The target is pyridoxamine 5'-phosphate oxidase from Actinomyces, with sequence: MRAVPDSVAAYNSALPSVRDLVAPGTTVLFTTIDSEGPHTRPVLTQPDPAGRADHVGVLTTRTAHKIEQINGDARVTLAGPTPAPHTGWFSCTASAAVEDVPEAMGGPDVVRIDLTLTSGRVWTVYSSAPRDNEVHEIPIV
The starting nanobody, numbered like the target sequentially along the chain shown, is: QVQLVESGGALVQPGGSLRLSCAASGFPVGLYIMRWYRQAPGKEREWVAGMDPAEGVTSYEDSVKGRFTISRDDARNTVYLQMNSLKPEDTAVYYCNVLLLGEYWGQGTQVTVSS

Predicted starting complex, target first:
């Protein structure tokens, strides 16, 4: 159960969890790190085969640059717009690990990146008038 | 809603060239992993080429490297397979595939390489 932050009570009854924001089938911006800095691209989140609520996946080609980056530094971020009824953006952190996939999941050209979700926050934007934007730490699940 | 329609399969002589097309609807081809597979008579369907447009990378099965090129046209929402230096061993039904929350397949297009 997630606590409802005071600042959102009049706007909405509850903020989403990180899990809600990156639920399988969500296209998010995915950032990896190497010695040249951060690299960002869109990815489509995938279900966790074991059904763990704090995990989501990403399928990518075996030759993708993000694979080498993750092998060198497992810290990654996911970001994107918040869905209705919230108006805003989210960012979350995860720990990434590259996994082989069963043939049935994607074929020989694909690997799975397992993401263990570790933290998240939401920036909410109220109304068209200039206002305090609010930043909320949100639960993983 | 998600639909893939292949075209361009034909009978060609060894050494010839052919371009296959995969017209997509229900998703933009520029965001998701797209593949070509083929299935020769009496054999299992096998992966041929793949494209991860978010990374700007392509990959190929060893026997087609240097002869086949996967590409896309975002305006037409279409993926292509350019096949050069065709061999009788390339004879197969070719299928387009997209990887979303599962795999989606087209109906296939027949390529026959014979003298």
């Amino acid at each position: 159960m997630r606590a409802v932050p005071d600042s959102v009570a009049a706007y909405n009854s509850a903020l989403p969890s990180v899990r809600d924001l990156v639920a399988p089938g969500t296209t998010v911006l995915f950032t990896t790190i190497d010695s040249e800095g951060p690299h960002t691209r869109p990815v489509l989140t995938q279900p966790d085969p074991a059904g763990r609520a704090d995990h989501v996946g990403v399928l990518t080609t075996r030759t993708a640059h993000k694979i080498e980056q993750i092998n060198g530094d497992a810290r990654v971020t996911l970001a994107g717009p918040t869905p209705a009824p919230h108006t805003g953006w989210f960012s979350c952190t995860a720990s990434a690990a590259v996994e082989d996939v069963p043939e049935a999941m994607g074929g020989p050209d694909v690997v799975r990146i397992d993401l263990t979700l570790t933290s998240g926050r939401v920036w909410t934007v109220y109304s068209s008038a200039p206002r305090d934007n609010e930043v909320h730490e949100i639960p993983i699940v | 809603q998600v639909q893939l329609v292949e075209s361009g399969g034909a009978l060609v002589q060894p050494g010839g060239s052919l371009r296959l097309s995969c017209a997509a609807s229900g998703f933009p081809v520029g965001l998701y992993i797209m593949r070509w597979y083929r299935q020769a008579p009496g054999k299992e369907r096998e992966w041929v080429a793949g494209m991860d447009p978010a990374e700007g990378v392509t990959s190929y099965e060893d026997s087609v490297k240097g002869r086949f090129t996967i590409s896309r046209d975002d305006a037409r929402n279409t993926v292509y397979l350019q096949m050069n230096s065709l061999k009788p061993e390339d004879t197969a039904v070719y299928y387009c595939n997209v990887l979303l929350l599962g795999e989606y397949w087209g109906q296939g297009t027949q390529v026959t390489v014979s003298s």
All structures and binding outcomes described here were computed from models, and none has been tested by experiment.

Round 1 tested the single mutation L100->I in CDR3, and it came out level with the parent sequence in the prediction. Leucine 100 had packed on the target's L44, while its backbone hydrogen-bonded to Q46. Isoleucine kept both contacts. Around it, the binder's Y32 lost a hydrogen bond to T27 and A54 no longer packed on P42, while I33 gained packing on L59 and E55 gained contacts with H65 and K66. The near-tie probably reflects how alike the two side chains are in size and greasiness. The parent sequence was left unchanged.

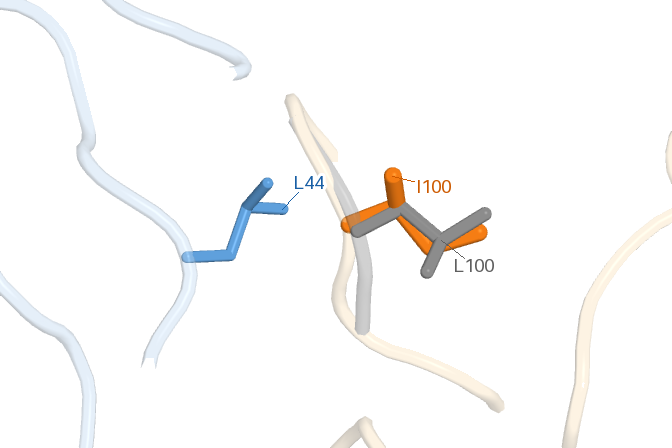
Close-up of L100->I beside target residue L44, with the old side chain in gray, the new one in orange and the target in blue. Here and below, any dashes link polar atoms that lie close in one sampled model; a bond that most other predictions lack is treated as absent in the text.

In round 2, E55->D in CDR2 was combined with L100->R in CDR3, and the pair again finished about even with the parent sequence. Glutamate 55 had formed salt bridges with the target's R41 and K66, packed on A64 and K66, and hydrogen-bonded to the backbone of H65. Aspartate gave up both salt bridges but held the H65 backbone and added contacts with that residue's side chain. Arginine 100 lost the packing on L44 and kept the backbone hydrogen bond to Q46. Nearby, D52 gained hydrogen bonds to T61. The shorter acid may simply reach less far, with the new contacts making up for it, but the pairing hides each mutation's own effect. Neither was carried forward.

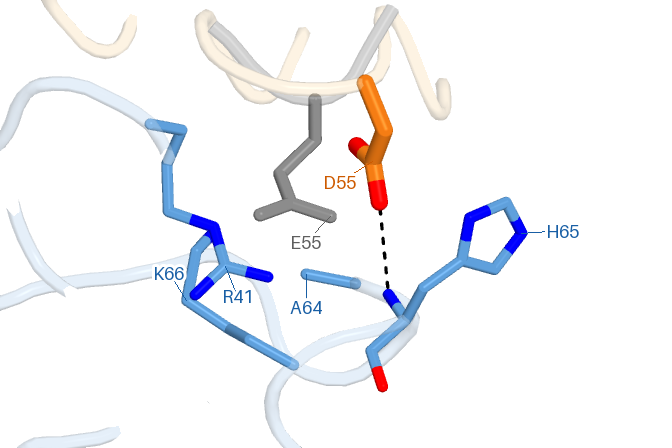
Close-up of E55->D with target residues R41, A64, H65 and K66.

Round 3 changed one CDR1 residue, L31->V, with no clear difference from the parent sequence in the prediction. Leucine 31 had packed on the target's P42, and valine did the same despite being smaller. No other contact changed. Contact with this proline seems to need only a modest nonpolar side chain, which would account for the even result. L31 stayed in place.

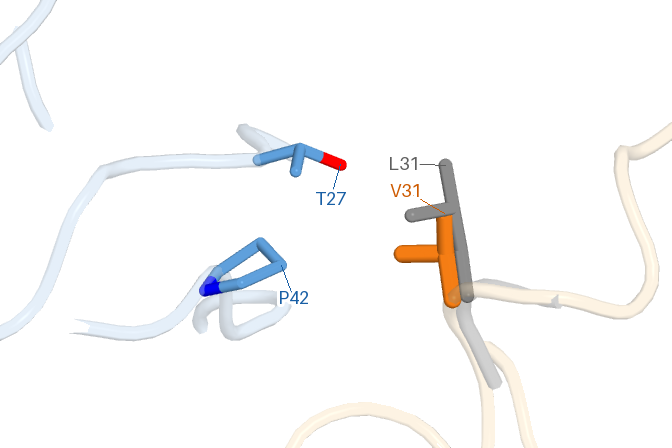
Close-up of L31->V with target residues T27 and P42.

Round 4 was another single mutation, P53->D in CDR2, and it came out ahead of the parent sequence in the prediction. Proline 53 had made no lasting contact with the target, whereas aspartate formed a salt bridge with K66. The neighboring D52 also gained hydrogen bonds to T61, to both its side chain and its backbone. There were small costs: E55 exchanged packing on A64 for packing on H65, and L100 stopped packing on L44. The likely benefit is a negative charge placed beside a positively charged lysine. P53->D was carried forward, so the parent sequence now had D53.

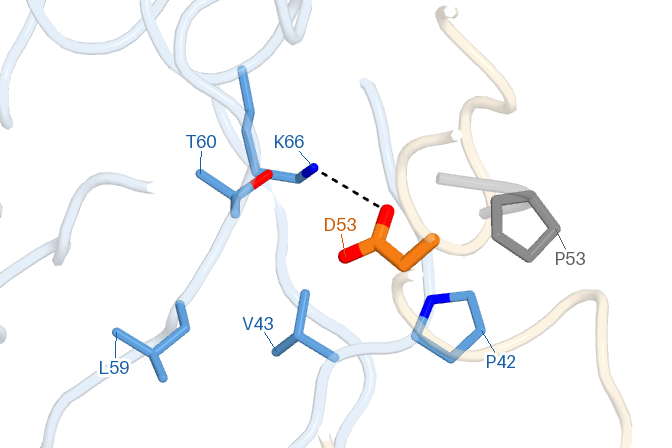
Close-up of P53->D with target residues P42, V43, L59, T60 and K66.

Round 5 joined G50->A in CDR2 to L99->E in CDR3, and this double mutant fell far behind the parent sequence in the prediction. Leucine 99 had packed on the target's L59 and V110; glutamate kept L59 but lost V110. Alanine 50 made only slight contact with T61 and D109, little more than glycine had made with D109. Elsewhere, R35 lost its hydrogen bond to the backbone of G106, and D52 lost the one to the T61 side chain. A charged group is probably a poor match for the nonpolar V110, though the alanine's share in the result cannot be separated. Both mutations were dropped.

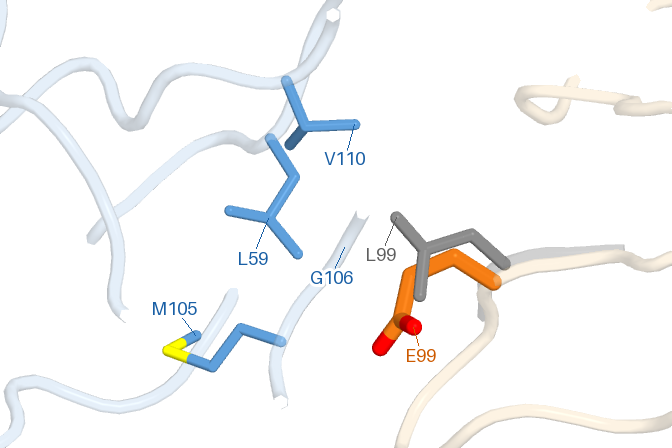
Close-up of L99->E with target residues L59, M105, G106 and V110.

Round 6 returned to position 53 with D53->K, which came out far behind in the prediction. Aspartate 53 had been in a salt bridge with the target's K66. With lysine there, the model no longer placed the binder reliably, so no new contacts can be described. The probable problem is repulsion, since the mutation set one positive charge facing another. The parent sequence kept D53.

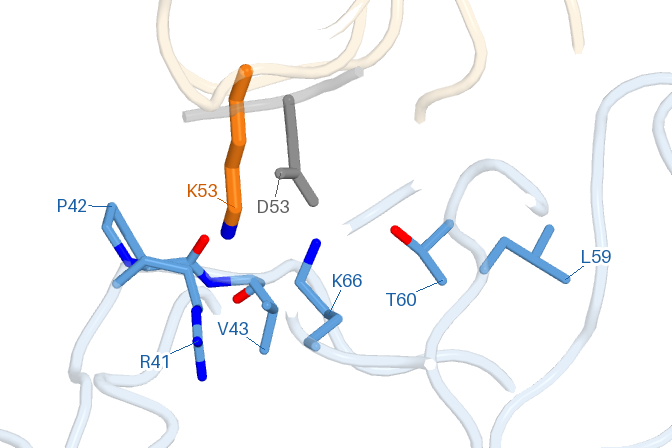
Close-up of D53->K, the variant laid onto the earlier design's pose, with target residues R41, P42, V43, L59, T60 and K66.

Round 7 paired V57->L in CDR2 with L99->M in CDR3, and the prediction put it behind the parent sequence. Valine 57 had packed on the target's T63 and H65; leucine kept H65 and exchanged T63 for A64. Methionine 99 lost the packing on V110 and made only light contact with L59, M105 and G106, while I33 picked up packing on L59. Methionine's more flexible chain may have settled less firmly than leucine's, but the leucine at 57 could also have contributed. Neither mutation was kept.

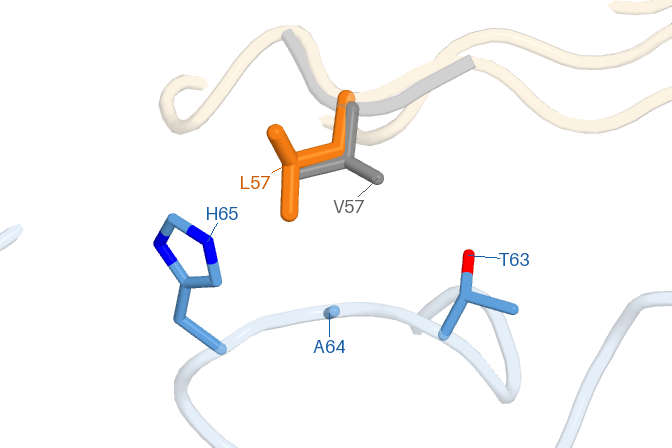
Close-up of V57->L with target residues T63, A64 and H65.

Round 8 tested I33->F in CDR1 together with L100->D in CDR3. Compared with the parent sequence, the pair was predicted to be far behind. Isoleucine 33 had packed on the target's T60 and T61, and L100 contributed its backbone hydrogen bond to Q46. The double mutant gave no dependable placement, so the contacts cannot show what failed. Phenylalanine may be too bulky for the space isoleucine filled, but the new charge at 100 is an equally open possibility. The parent sequence did not change.

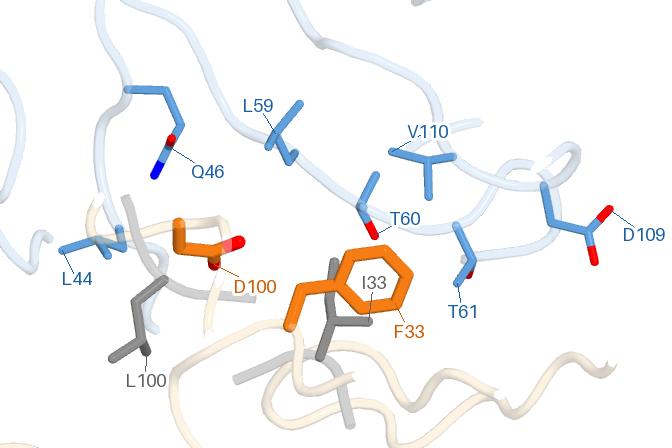
Close-up of I33->F/L100->D with target residues L44, Q46, L59, T60, T61, D109 and V110.

Round 9 combined L31->M in CDR1 with D52->R in CDR2, and the result was a large predicted loss against the parent sequence. Aspartate 52 had been among the busiest binder residues, with a salt bridge to the target's K66, hydrogen bonds to T60 and T61, and packing on T61. Leucine 31 had packed on P42. The variant's position on the target could not be modeled with confidence. Arginine's positive charge near K66 is the likelier cause, though methionine 31 was not tested separately. Both mutations were set aside.

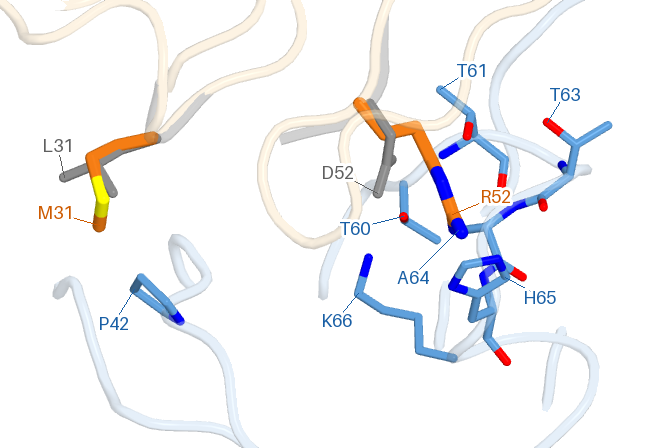
Close-up of D52->R/L31->M, the variant laid onto the earlier design's pose, with target residues P42, T60, T61, T63, A64, H65 and K66.

Round 10 made two CDR3 changes, L101->M and E103->I, and the pair came out ahead of the parent sequence in the prediction. Leucine 101 had packed on the target's G25 and Q46; methionine packed instead on P24, G25 and L44. Glutamate 103 had only brushed A104 and G106, while isoleucine packed on G106. Both new side chains are nonpolar and met mostly nonpolar residues, which plausibly helped, but the gain cannot be divided between them. Both were carried forward, giving a parent sequence with D53, M101 and I103.

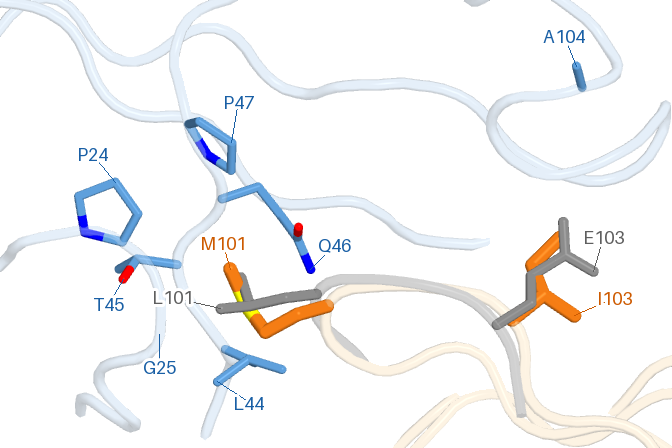
Close-up of L101->M/E103->I with target residues P24, G25, L44, T45, Q46, P47 and A104.

Round 11 replaced the CDR2 acid at position 52 in the single mutation D52->M, and the prediction dropped far behind the parent sequence. Aspartate had held the target's K66 in a salt bridge, hydrogen-bonded to T60 and T61, and packed on T61 and A64. Methionine retained only the packing on T61. Other binder contacts moved too: W47 stopped packing on D109 and E55 stopped packing on H65, while M101 gained packing on P47. Methionine has no charge to offer K66, which probably explains much of the loss. D52 was retained.

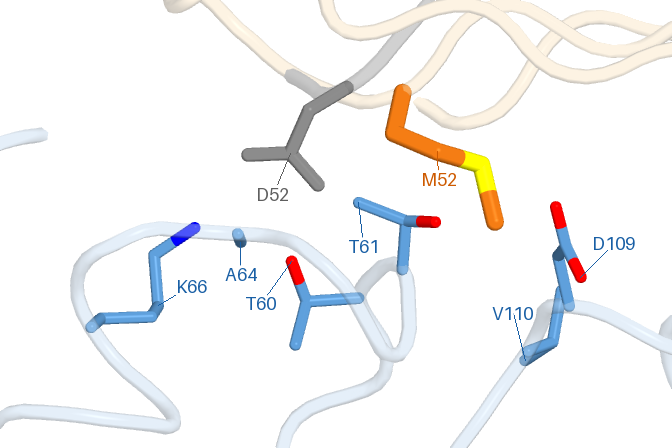
Close-up of D52->M with target residues T60, T61, A64, K66, D109 and V110.

In round 12 the same position received the other acid, D52->E, and the variant came out behind in the prediction, though by less than the methionine had. Glutamate preserved the salt bridge with the target's K66 and the packing on T61 and A64, but lost every hydrogen bond to T60 and T61. The binder's E55 also lost its contacts with K66, including their salt bridge. Since the charge was unchanged, the extra length of glutamate is the probable culprit. The parent sequence again kept D52.

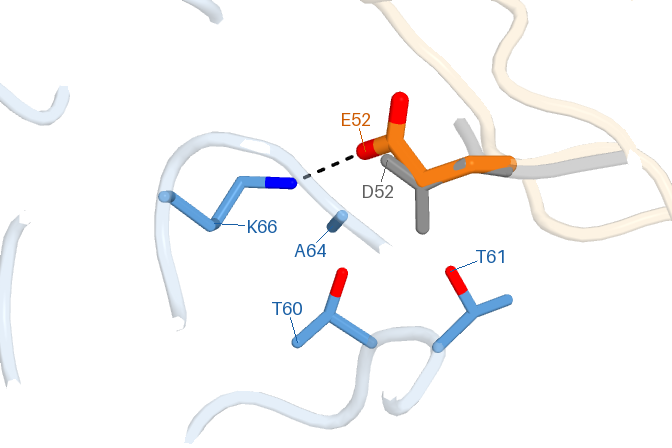
Close-up of D52->E with target residues T60, T61, A64 and K66.

Round 13 brought together L31->V in CDR1 and L99->D in CDR3, and the prediction placed the combination far behind the parent sequence. Valine 31 packed on the target's P42, which leucine had only grazed. Aspartate 99 lost the packing on L59 and V110, leaving faint contact with L59 and M105. M101 also exchanged L44 for P47. Because L31->V alone had been neutral in round 3, in an earlier parent sequence, suspicion falls on the charged aspartate in nonpolar surroundings. Neither mutation was adopted.

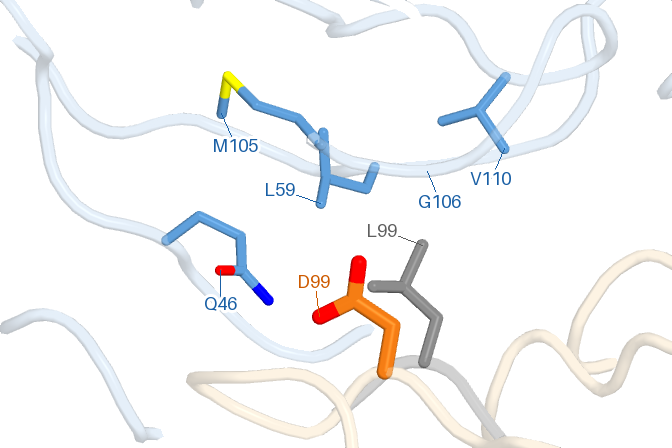
Close-up of L99->D with target residues Q46, L59, M105, G106 and V110.

Round 14 tested L31->I in CDR1 with D53->W in CDR2, and the double mutant came out behind the parent sequence in the prediction. Isoleucine 31 packed on the target's P42, and L100 regained packing on L44. Against that, tryptophan 53 made no stable contact where aspartate had formed its salt bridge with K66, and V57 no longer packed on H65. The missing negative charge beside K66 is the simplest explanation, although L31->I was not examined by itself. The parent sequence stayed as it was.

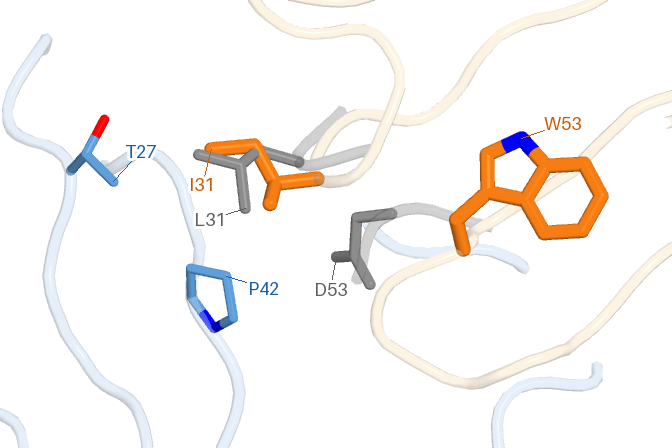
Close-up of D53->W/L31->I, the old binder laid onto the new pose, with target residues T27 and P42.

Round 15 coupled G50->S in CDR2 with L99->I in CDR3, and the prediction put the pair ahead of the parent sequence. Glycine 50 had made no lasting contact, but serine hydrogen-bonded to the target's D109. Isoleucine 99 kept the packing on V110 and lost that on L59. In addition, the framework residue Y37 gained a hydrogen bond to the backbone of G106, while I33 stopped packing on T61. Serine's polar group beside D109 may account for part of the gain, but the share due to isoleucine is unknown. Both were carried forward, so the parent sequence now had S50, D53, I99, M101 and I103.

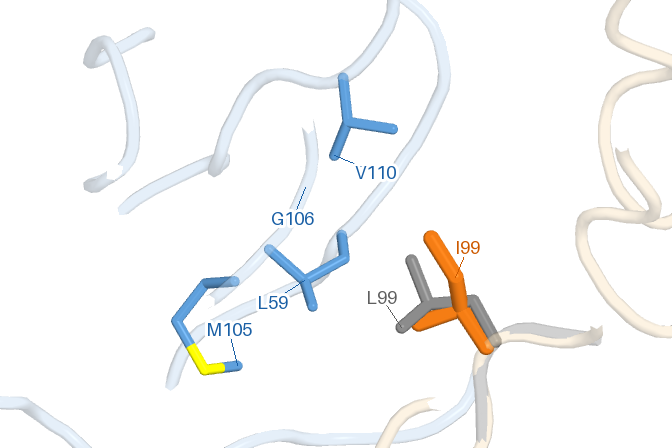
Close-up of L99->I with target residues L59, M105, G106 and V110.

Round 16 combined Y32->L in CDR1 with S50->G in CDR2, and it finished behind the parent sequence in the prediction. Tyrosine 32 had packed on the target's L44, whereas leucine made no steady contact. Glycine 50 lost the hydrogen bond to D109, and the Y37 bond to the backbone of G106 disappeared as well. Some packing was gained, by L31 on P42 and by I33 on L59, without reversing the result. Glycine has no side chain with which to bond D109, a likely part of the loss, but the change at 32 may matter as much. Neither was kept.

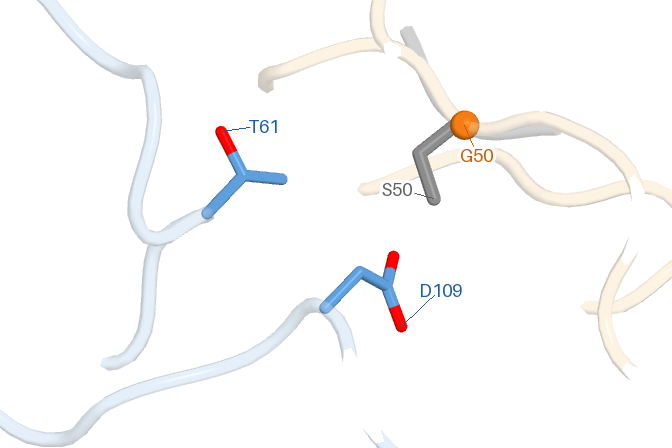
Close-up of S50->G with target residues T61 and D109.

Round 17 paired E55->L in CDR2 with I99->R in CDR3, and the variant came out far behind the parent sequence in the prediction. Glutamate 55 had formed salt bridges with the target's R41 and K66 and hydrogen bonds to the backbone of H65 and K66. Leucine cannot make such contacts. Isoleucine 99 had packed on V110. No trustworthy arrangement emerged for the mutant, so its contacts are unknown. Arginine's charge is probably ill suited to V110, as the acids at 99 seemed to be, but the two changes cannot be told apart. The parent sequence was unchanged.

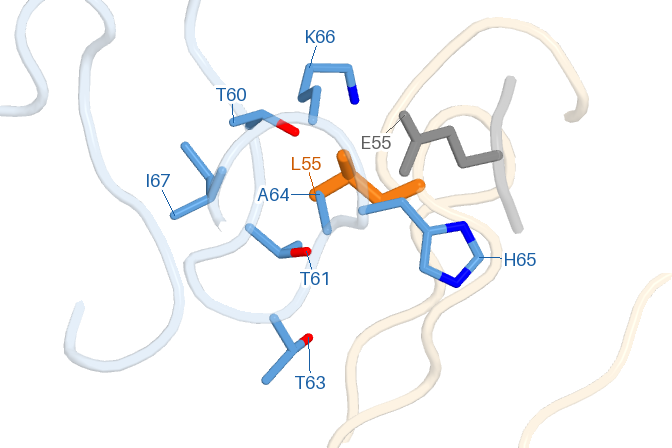
Close-up of E55->L with target residues T60, T61, T63, A64, H65, K66 and I67.

Round 18 joined R35->K in CDR1 to S50->N in CDR2, and the pair was far behind in the prediction. Arginine 35 had bridged to the target's D109 and hydrogen-bonded to the backbone of G106. Lysine kept the G106 bond but not the salt bridge. Asparagine 50 packed on T61 and lost serine's hydrogen bond to D109, and W47 lost its own bond there. A new hydrogen bond from S59 to D109 did not offset this. The weakened hold on the negatively charged D109 probably explains the drop, with each mutation's part unresolved. Both were rejected.

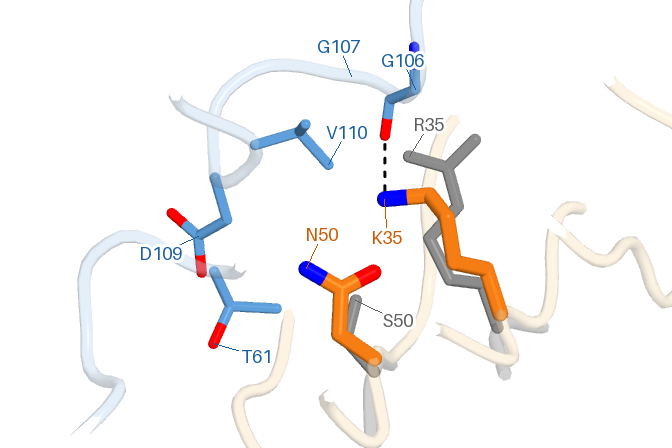
Close-up of R35->K/S50->N with target residues T61, G106, G107, D109 and V110.

The overall best was therefore the parent sequence established in round 15, which carries G50->S, P53->D, L99->I, L101->M and E103->I. It came out far ahead of the starting nanobody in the prediction, with a confidently modeled interface.

The final sequence is: QVQLVESGGALVQPGGSLRLSCAASGFPVGLYIMRWYRQAPGKEREWVASMDDAEGVTSYEDSVKGRFTISRDDARNTVYLQMNSLKPEDTAVYYCNVILMGIYWGQGTQVTVSS

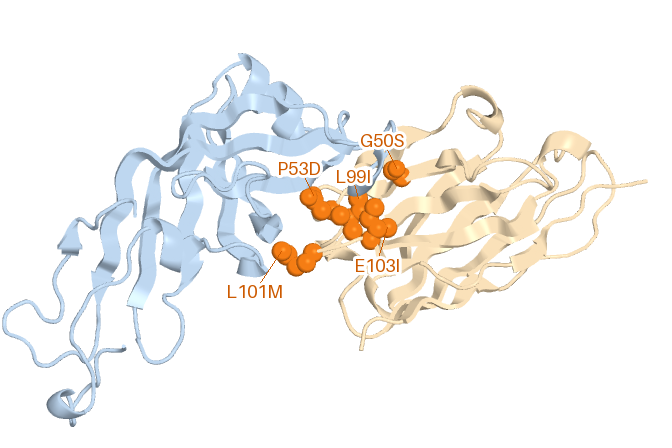
The whole final complex, with the target in pale blue, the binder in pale orange, and the side chains that differ from the start as orange spheres.

The predictions favor a binder that sets acids against the target's K66 and R41. Position 52 wants aspartate specifically: glutamate and methionine each fell behind alone, and arginine did so in a pair. Position 53 also favors aspartate, which gained over proline and lost heavily when changed to lysine. Position 55 appears to want an acid, since aspartate was tolerated and leucine was not, though both were tested in pairs. Around D109 and G106, the modeled contacts come from R35, W47, S50 and Y37; the evidence for arginine at 35 and serine at 50 comes only from paired changes.

Facing V110, position 99 seems to want a branched, nonpolar side chain. Leucine and isoleucine both served, while every variant with glutamate, aspartate, arginine or methionine there fell behind, always alongside a second mutation. Methionine at 101 and isoleucine at 103 were favored together, although I103 has no steady contact in the final model. Position 31 tolerates small nonpolar changes such as valine. Position 100 contributes mainly its backbone bond to Q46, so its side chain may be freer, though aspartate appeared in one failed pair. Tyrosine at 32, isoleucine at 33 and valine at 57 are best left alone until each is tested singly. Above all, the predictions advise against positive charge near K66 and charged side chains against V110.